Side-chain substitutions in a nanobody against a tetratricopeptide repeat protein

The surface covered by the nanobody was a largely helical face of a tetratricopeptide repeat protein from the Terrabacteria group. Asparagines lay among leucines and isoleucines, along with a few charged side chains. Nothing here rests on a binding experiment; every structure and outcome was predicted.

Target sequence, possibly a single domain: LAVLNLNKAMNLAEQLSVPRLSINPLINIGLVFLDNRQFDIARMYFLNAKKIVGDKPSKNLAIINNNLGIIAYEKKQLQDAVAIYKENEIIAKAV

Starting nanobody: QVQLQESGGGLVQAGGSLRLSCAKSGRTDSIYYMGWFRQAPGKEREFVAAISLLTGRTNYADSVKGRFTILRDKGMNTAYLQMNSLEPEDTAVYYCAALRGYSYFPELYEFWGQGTQVTVSS

In silico complex, binder last:
Amino acid sequence: LAVLNLNKAMNLAEQLSVPRLSINPLINIGLVFLDNRQFDIARMYFLNAKKIVGDKPSKNLAIINNNLGIIAYEKKQLQDAVAIYKENEIIAKAV
Amino acid sequence: QVQLQESGGGLVQAGGSLRLSCAKSGRTDSIYYMGWFRQAPGKEREFVAAISLLTGRTNYADSVKGRFTILRDKGMNTAYLQMNSLEPEDTAVYYCAALRGYSYFPELYEFWGQGTQVTVSS
Repeated sequence: LAVLNLNKAMNLAEQLSVPRLSINPLINIGLVFLDNRQFDIARMYFLNAKKIVGDKPSKNLAIINNNLGIIAYEKKQLQDAVAIYKENEIIAKAV
Repeated sequence: QVQLQESGGGLVQAGGSLRLSCAKSGRTDSIYYMGWFRQAPGKEREFVAAISLLTGRTNYADSVKGRFTILRDKGMNTAYLQMNSLEPEDTAVYYCAALRGYSYFPELYEFWGQGTQVTVSS
């Protein structure tokens, strides 16, 4: 049910062609799939959110990277997870 | 602006139970996990448990698994930490925190409560 409502929000954002309205729904949908242990799908939503949010340090970027790190860890990609967490430490201190 | 308020701390004998509450207020369109950290005197703040306010997915520190249960209400505004089989080593200030996701690292948490003291006597 929650995923259905978030998918509706994502579809509306695409229909309106306002990508920045999609950042919060993308994070939310990613969290739902992460909670269901659907890591590849969750990662896709977090990466799409990251593309929209950009490289400038921000709370959203720190949150997205944290969740990407969780996914890498759960997938046993420990070098990738460490790299993400190290990058995110710098971002979190800047914000 | 999210604001967090803890309650439910106190003094309890070893083997006893306490339930902490954390109420989230303020406007948000984000999905949050609510988490608990604790800090004993002379120690760093350590992760205890977290729960997604939307889905109910939980994460626990190994030191509390089987003894503590984190719960949420359907209003997506309150988390509870049910602490059973308390030991003197559980004595600490317990802090509620919020993040869009979870982390063992307190530095990532966006919002914090002021803390509530839990004291477990032998």

Residues were numbered sequentially along each chain, not by an antibody scheme. In the nanobody's first binding loop, CDR1, D29, S30 and I31 met target N24 and N28. Binder Y33 joined S52 and T55 of CDR2 in hydrogen bonding to target D35, while CDR3 covered target I63, N66, N67 and I70. Each variant was made from, and compared with, the best design so far, called the template.

R100E, in CDR3, was predicted to be strongly deleterious. The arginine had hydrogen bonded to target N60, lain against I63 and bonded through its backbone to N67. Glutamate is shorter and oppositely charged, and probably could not span the same site; the variant had no reliable docked position.

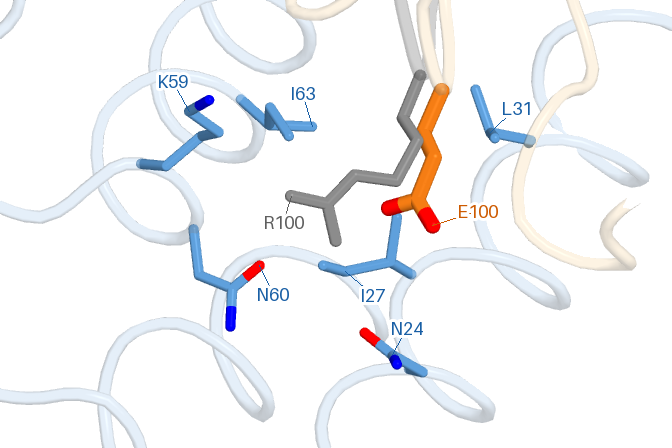
R100E near target N24, N60 and I63, with the old side chain gray, the new one orange and target residues blue. Only one of the repeated predictions is pictured each time, with dashes for its possible hydrogen bonds; only those that persist from model to model count as bonds in the text.

Combining L99S with R100E was also predicted to be strongly deleterious. Binder L99 had covered target I63, a hydrophobic role ill suited to serine. No dependable complex emerged, but R100E alone had already had that effect.

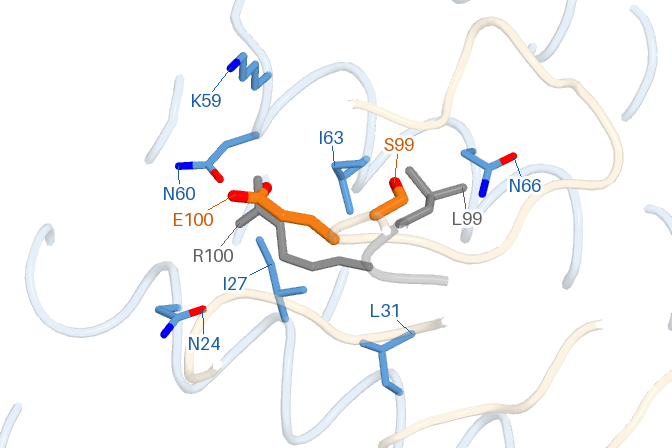
L99S and R100E overlaid on the template's pose near target N60, I63 and N66.

For L54N, Y102E and E110I together, the prediction was severely deleterious, with no credible binding mode. Binder L54 had grazed target V32, Y102 had rested on I70, and E110 on I63. A charge beside hydrophobic I70 may have been costly, although the effects could not be separated.

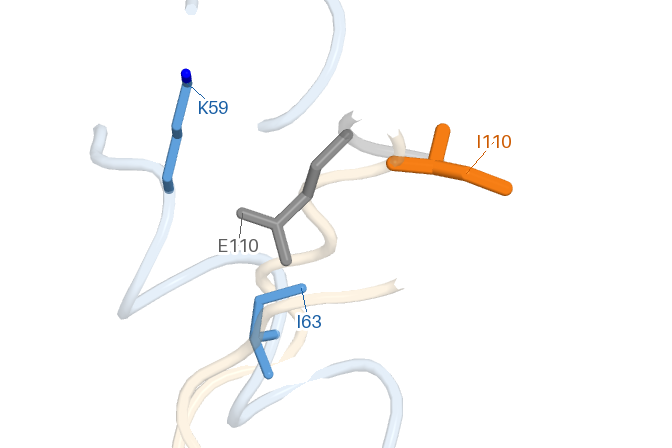
E110I overlaid on the template's pose beside target K59 and I63.

F105N, in CDR3, was predicted to be beneficial, and this variant became the template. Neither phenylalanine nor the smaller, polar asparagine touched the target consistently, so the contacts did not explain the gain.

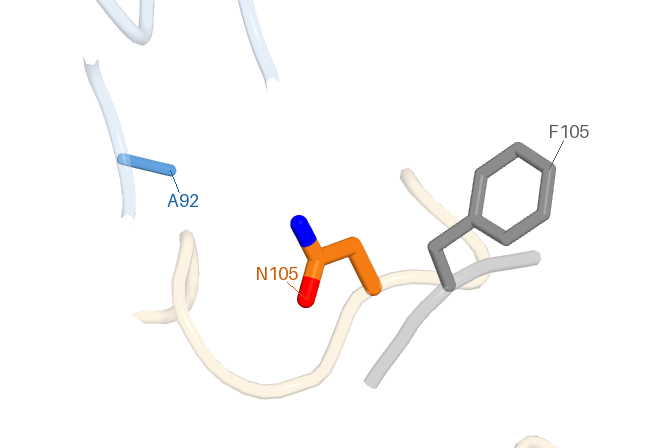
F105N with target A92.

The pair Y33K and E110S was predicted to be highly deleterious. Binder Y33 had pressed against and hydrogen bonded to target D35, while E110 had lain along K59 and I63. Lysine could in principle pair with aspartate, yet this nanobody could not be placed with confidence.

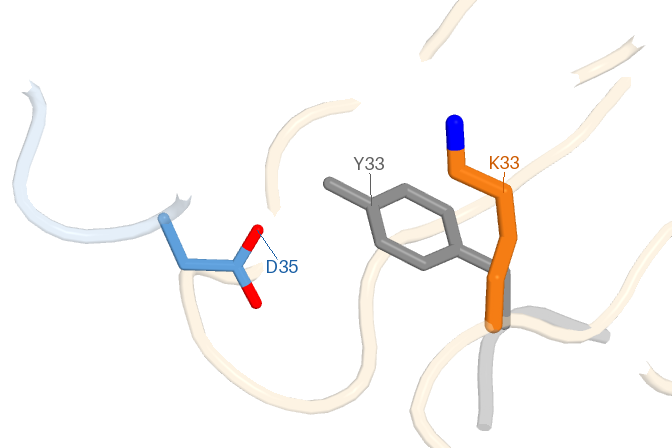
Y33K overlaid on the template's pose beside target D35.

A variant carrying L99V, R100E and E110D was predicted to be strongly deleterious, and its docking was uncertain. All three original side chains had touched target I63, and in this template R100 bonded to target N24 as well as N60. Shortening them plausibly uncovered I63, though R100E may have sufficed.

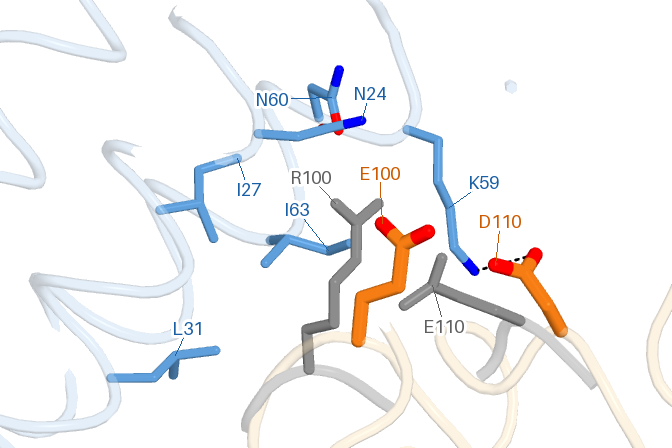
R100E and E110D near target N24, K59, N60 and I63.

Together, S30Y, S103V and E107R were predicted to be severely deleterious. Binder S30 had hydrogen bonded to target N24; in a shifted pose, the bulkier tyrosine bonded to R37 and met L34, I70 and E74. The other two positions, previously marginal, reached target Y85 and the backbone of K93. These gains apparently did not repay the loss of backbone hydrogen bonds from binder D29 and I31 to target N28.

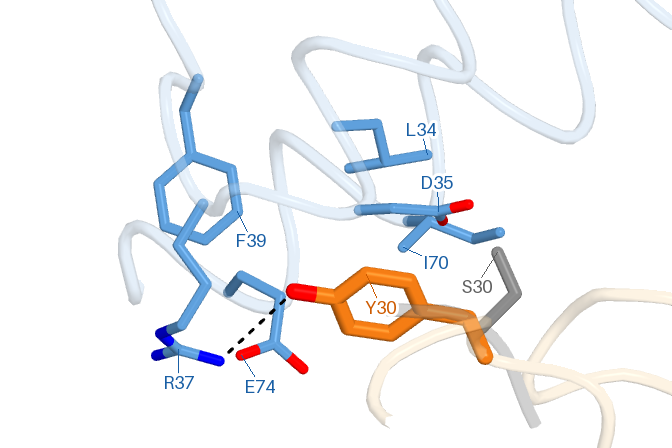
S30Y near target L34, R37, I70 and E74, with the template overlaid on the variant's pose.

R57H with R100Y gave a strongly deleterious prediction and no trustworthy complex. Binder R57 had sat near the like charge of target R37. Any relief from that repulsion was perhaps outweighed by exchanging R100, with its bonds to target N24 and N60, for a rigid ring.

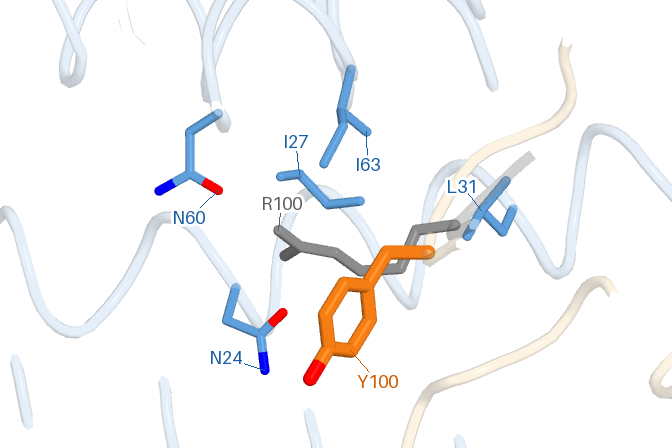
R100Y overlaid on the template's pose near target N24, N60 and I63.

S52Y and E107L were jointly predicted to be highly deleterious, leaving the orientation unresolved. Binder S52 had hydrogen bonded to target D35, whereas E107 had only skimmed K59 and K93. Crowding of D35 by the large tyrosine was one possible cause.

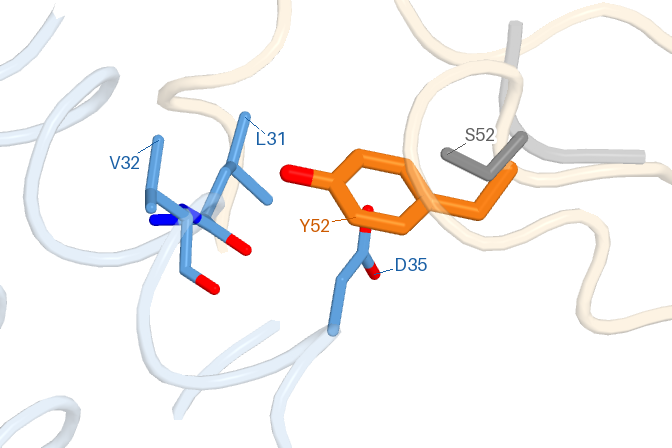
S52Y overlaid on the template's pose near target L31, V32 and D35.

The combination of T55S, G101N and L108I was predicted to be strongly deleterious. Binder T55 had bonded to target D35, G101 had brushed L31 and N67, and L108 had leaned on N66. Changes of size or branching may have spoiled the fit, but there was no reliable model to show where.

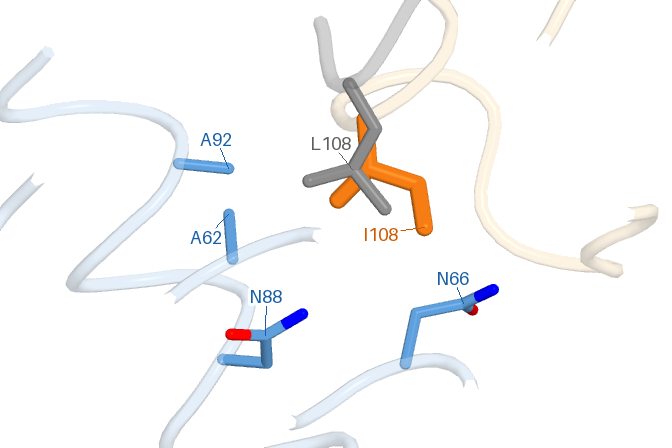
L108I among target A62, N66, N88 and A92.

With G101D and S103A, the predicted effect was severely deleterious and the pose indeterminate. Both original residues had touched the target only lightly, S103 at N66. Since both variants replacing binder G101 fared badly, CDR3 may have needed glycine's small size or flexibility there, though neither isolated it.

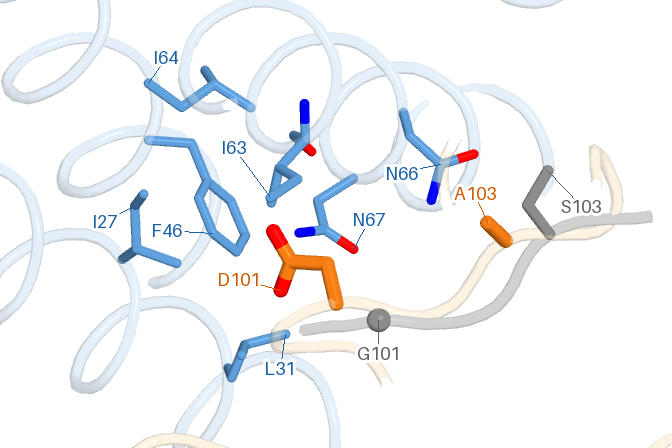
G101D and S103A overlaid on the template's pose near target L31, N66 and N67.

Y33Q alone was predicted to be strongly deleterious. The tyrosine's contacts with target D35 gave way to no convincing interface. Glutamine, like the earlier lysine, can donate hydrogen bonds, which suggested that the ring's shape and reach also mattered.

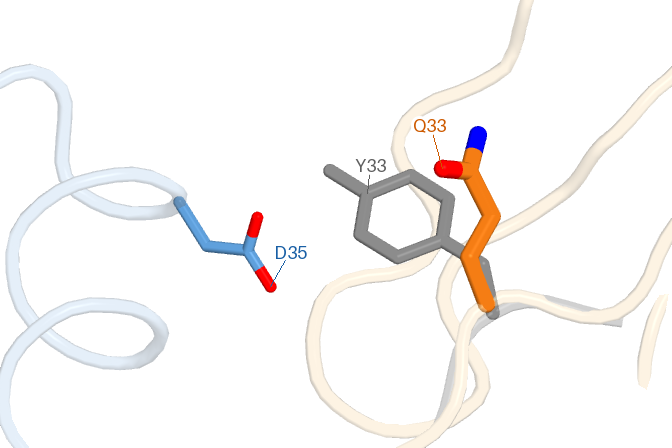
Y33Q overlaid on the template's pose beside target D35.

Introducing S52E, R100H and S103P was predicted to be highly deleterious, and no settled arrangement was found. Glutamate would bring a negative charge toward target D35, histidine lacks arginine's reach toward target N24 and N60, and proline would constrain CDR3. Any of these could have contributed.

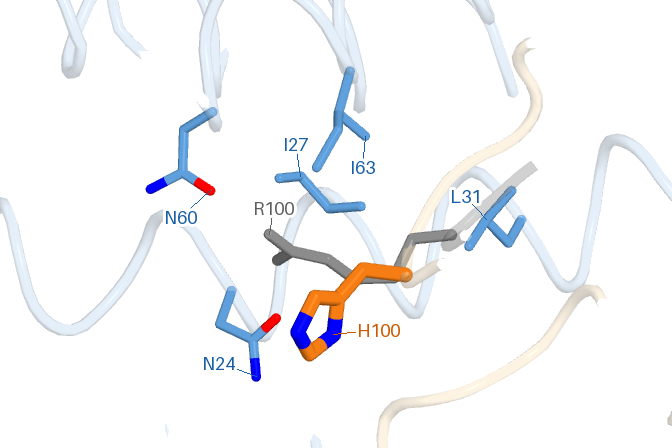
R100H overlaid on the template's pose near target N24, N60 and I63.

Y102H was predicted to be neutral, so the template kept its tyrosine. Histidine preserved both the backbone hydrogen bond to target N66 and the contact with I70. Either flat ring apparently served, whereas glutamate here had been part of a deleterious variant.

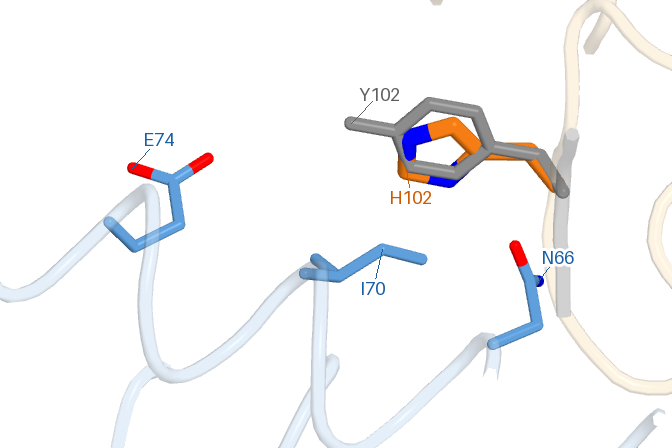
Y102H beside target N66, I70 and E74.

For Y109M, in CDR3, the prediction was strongly deleterious, with no dependable docking. The tyrosine's glancing contact with target K59 did not account for this. Its ring may instead have supported the loop's own conformation.

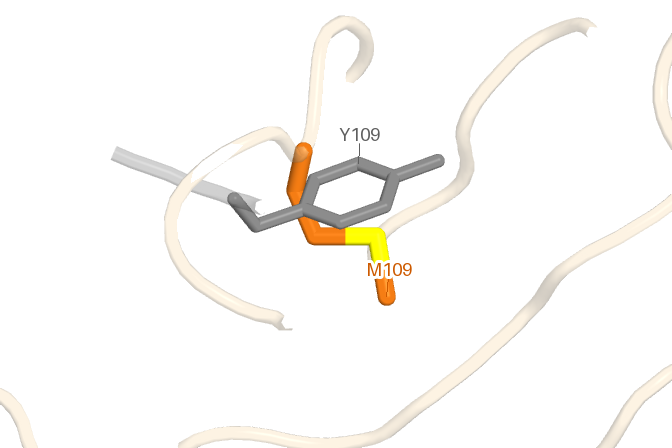
Y109M, with no target residue close enough to be drawn.

S30V, S52T and T55R together were predicted to be beneficial, and all three entered the template. Valine gave up the hydrogen bond to target N24. Threonine, which adds a methyl group to serine, kept the bond to target D35 and added packing, while R55 lay against D35 and made a backbone hydrogen bond to it. Binder Y33 moved from target D35 to L31, and binder L54 settled onto V32. Closer packing may explain the gain, but no single substitution could be credited.

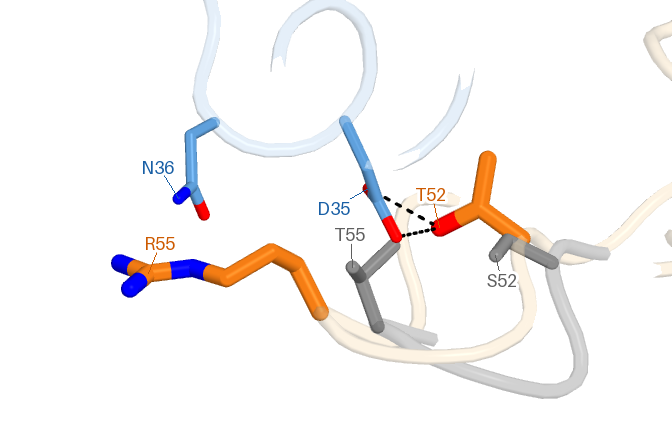
S52T and T55R beside target D35 and N36.

L54G with G56H, both in CDR2, was predicted to be beneficial, and the pair was carried forward. Glycine lost the leucine's contact with target V32 and its backbone bond to D35, while position 56 still only grazed D35. Binder R55 and R57 also lost their bonds to D35. In exchange, binder L53 packed against that aspartate and made a backbone hydrogen bond to it, and Y33 bonded to its backbone. Relocating the glycine may have let the loop bend more favorably.

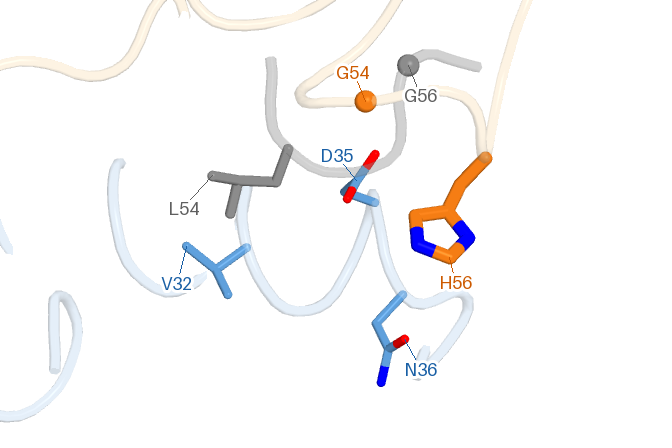
L54G and G56H near target V32, D35 and N36.

V30P with R57Q was predicted to be strongly deleterious. Glutamine replaced the repulsion from target R37 with a hydrogen bond and also bonded to the D35 backbone, but it forfeited the arginine's salt bridge to target E74. Proline, like valine, made little contact, yet neighboring binder D29 lost its backbone bond to target N28, perhaps because proline restricted CDR1. Either loss could have been responsible.

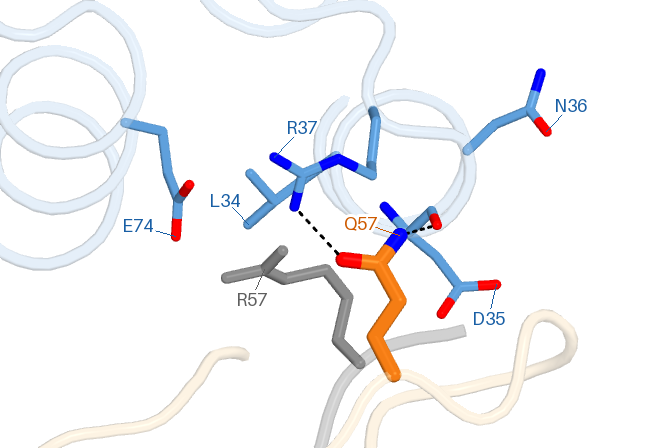
R57Q near target D35, R37 and E74.

The best design thus carried S30V, S52T, L54G, T55R, G56H and F105N, a set predicted to be strongly beneficial relative to the starting nanobody. Its interface was modelled with confidence.

Its sequence: QVQLQESGGGLVQAGGSLRLSCAKSGRTDVIYYMGWFRQAPGKEREFVAAITLGRHRTNYADSVKGRFTILRDKGMNTAYLQMNSLEPEDTAVYYCAALRGYSYNPELYEFWGQGTQVTVSS

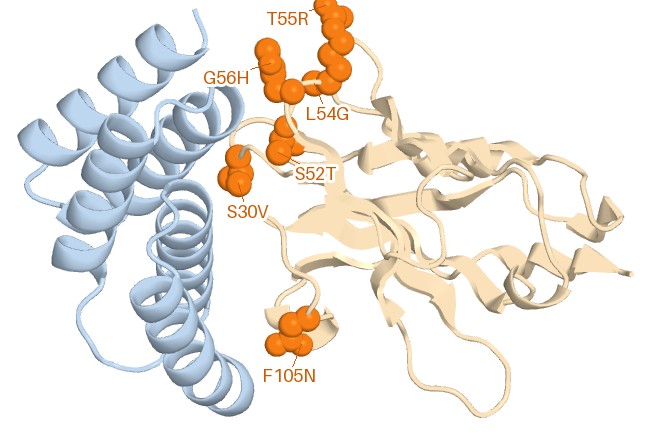
The whole final complex, with the target pale blue, the binder pale orange and side chains that differ from the start as orange spheres.

The predictions favored a binder that hydrogen bonded to this target's asparagines while covering the hydrophobic residues between them. In CDR3, that meant the long arginine at 100, which reached target N24 and N60 across I27, L31 and I63, and a ring at 102 over I70. Binder L99, G101, L108 and E110 were best retained, although they were changed only in combinations, and Y109 was favored despite little contact. In CDR1, the favored designs kept tyrosine at 33 and backbone bonds to target N28.

Around target D35, the predictions favored a small hydroxyl side chain at binder position 52 and close packing by L53, with room for change at 54 to 56 and an arginine at 57 within reach of target E74. They disfavored glutamate at 100, glutamine at 33 and methionine at 109. Less directly, they argued against bulk or negative charge at 52, and against tyrosine or proline at 30, both of which accompanied a loss of bonding to target N28.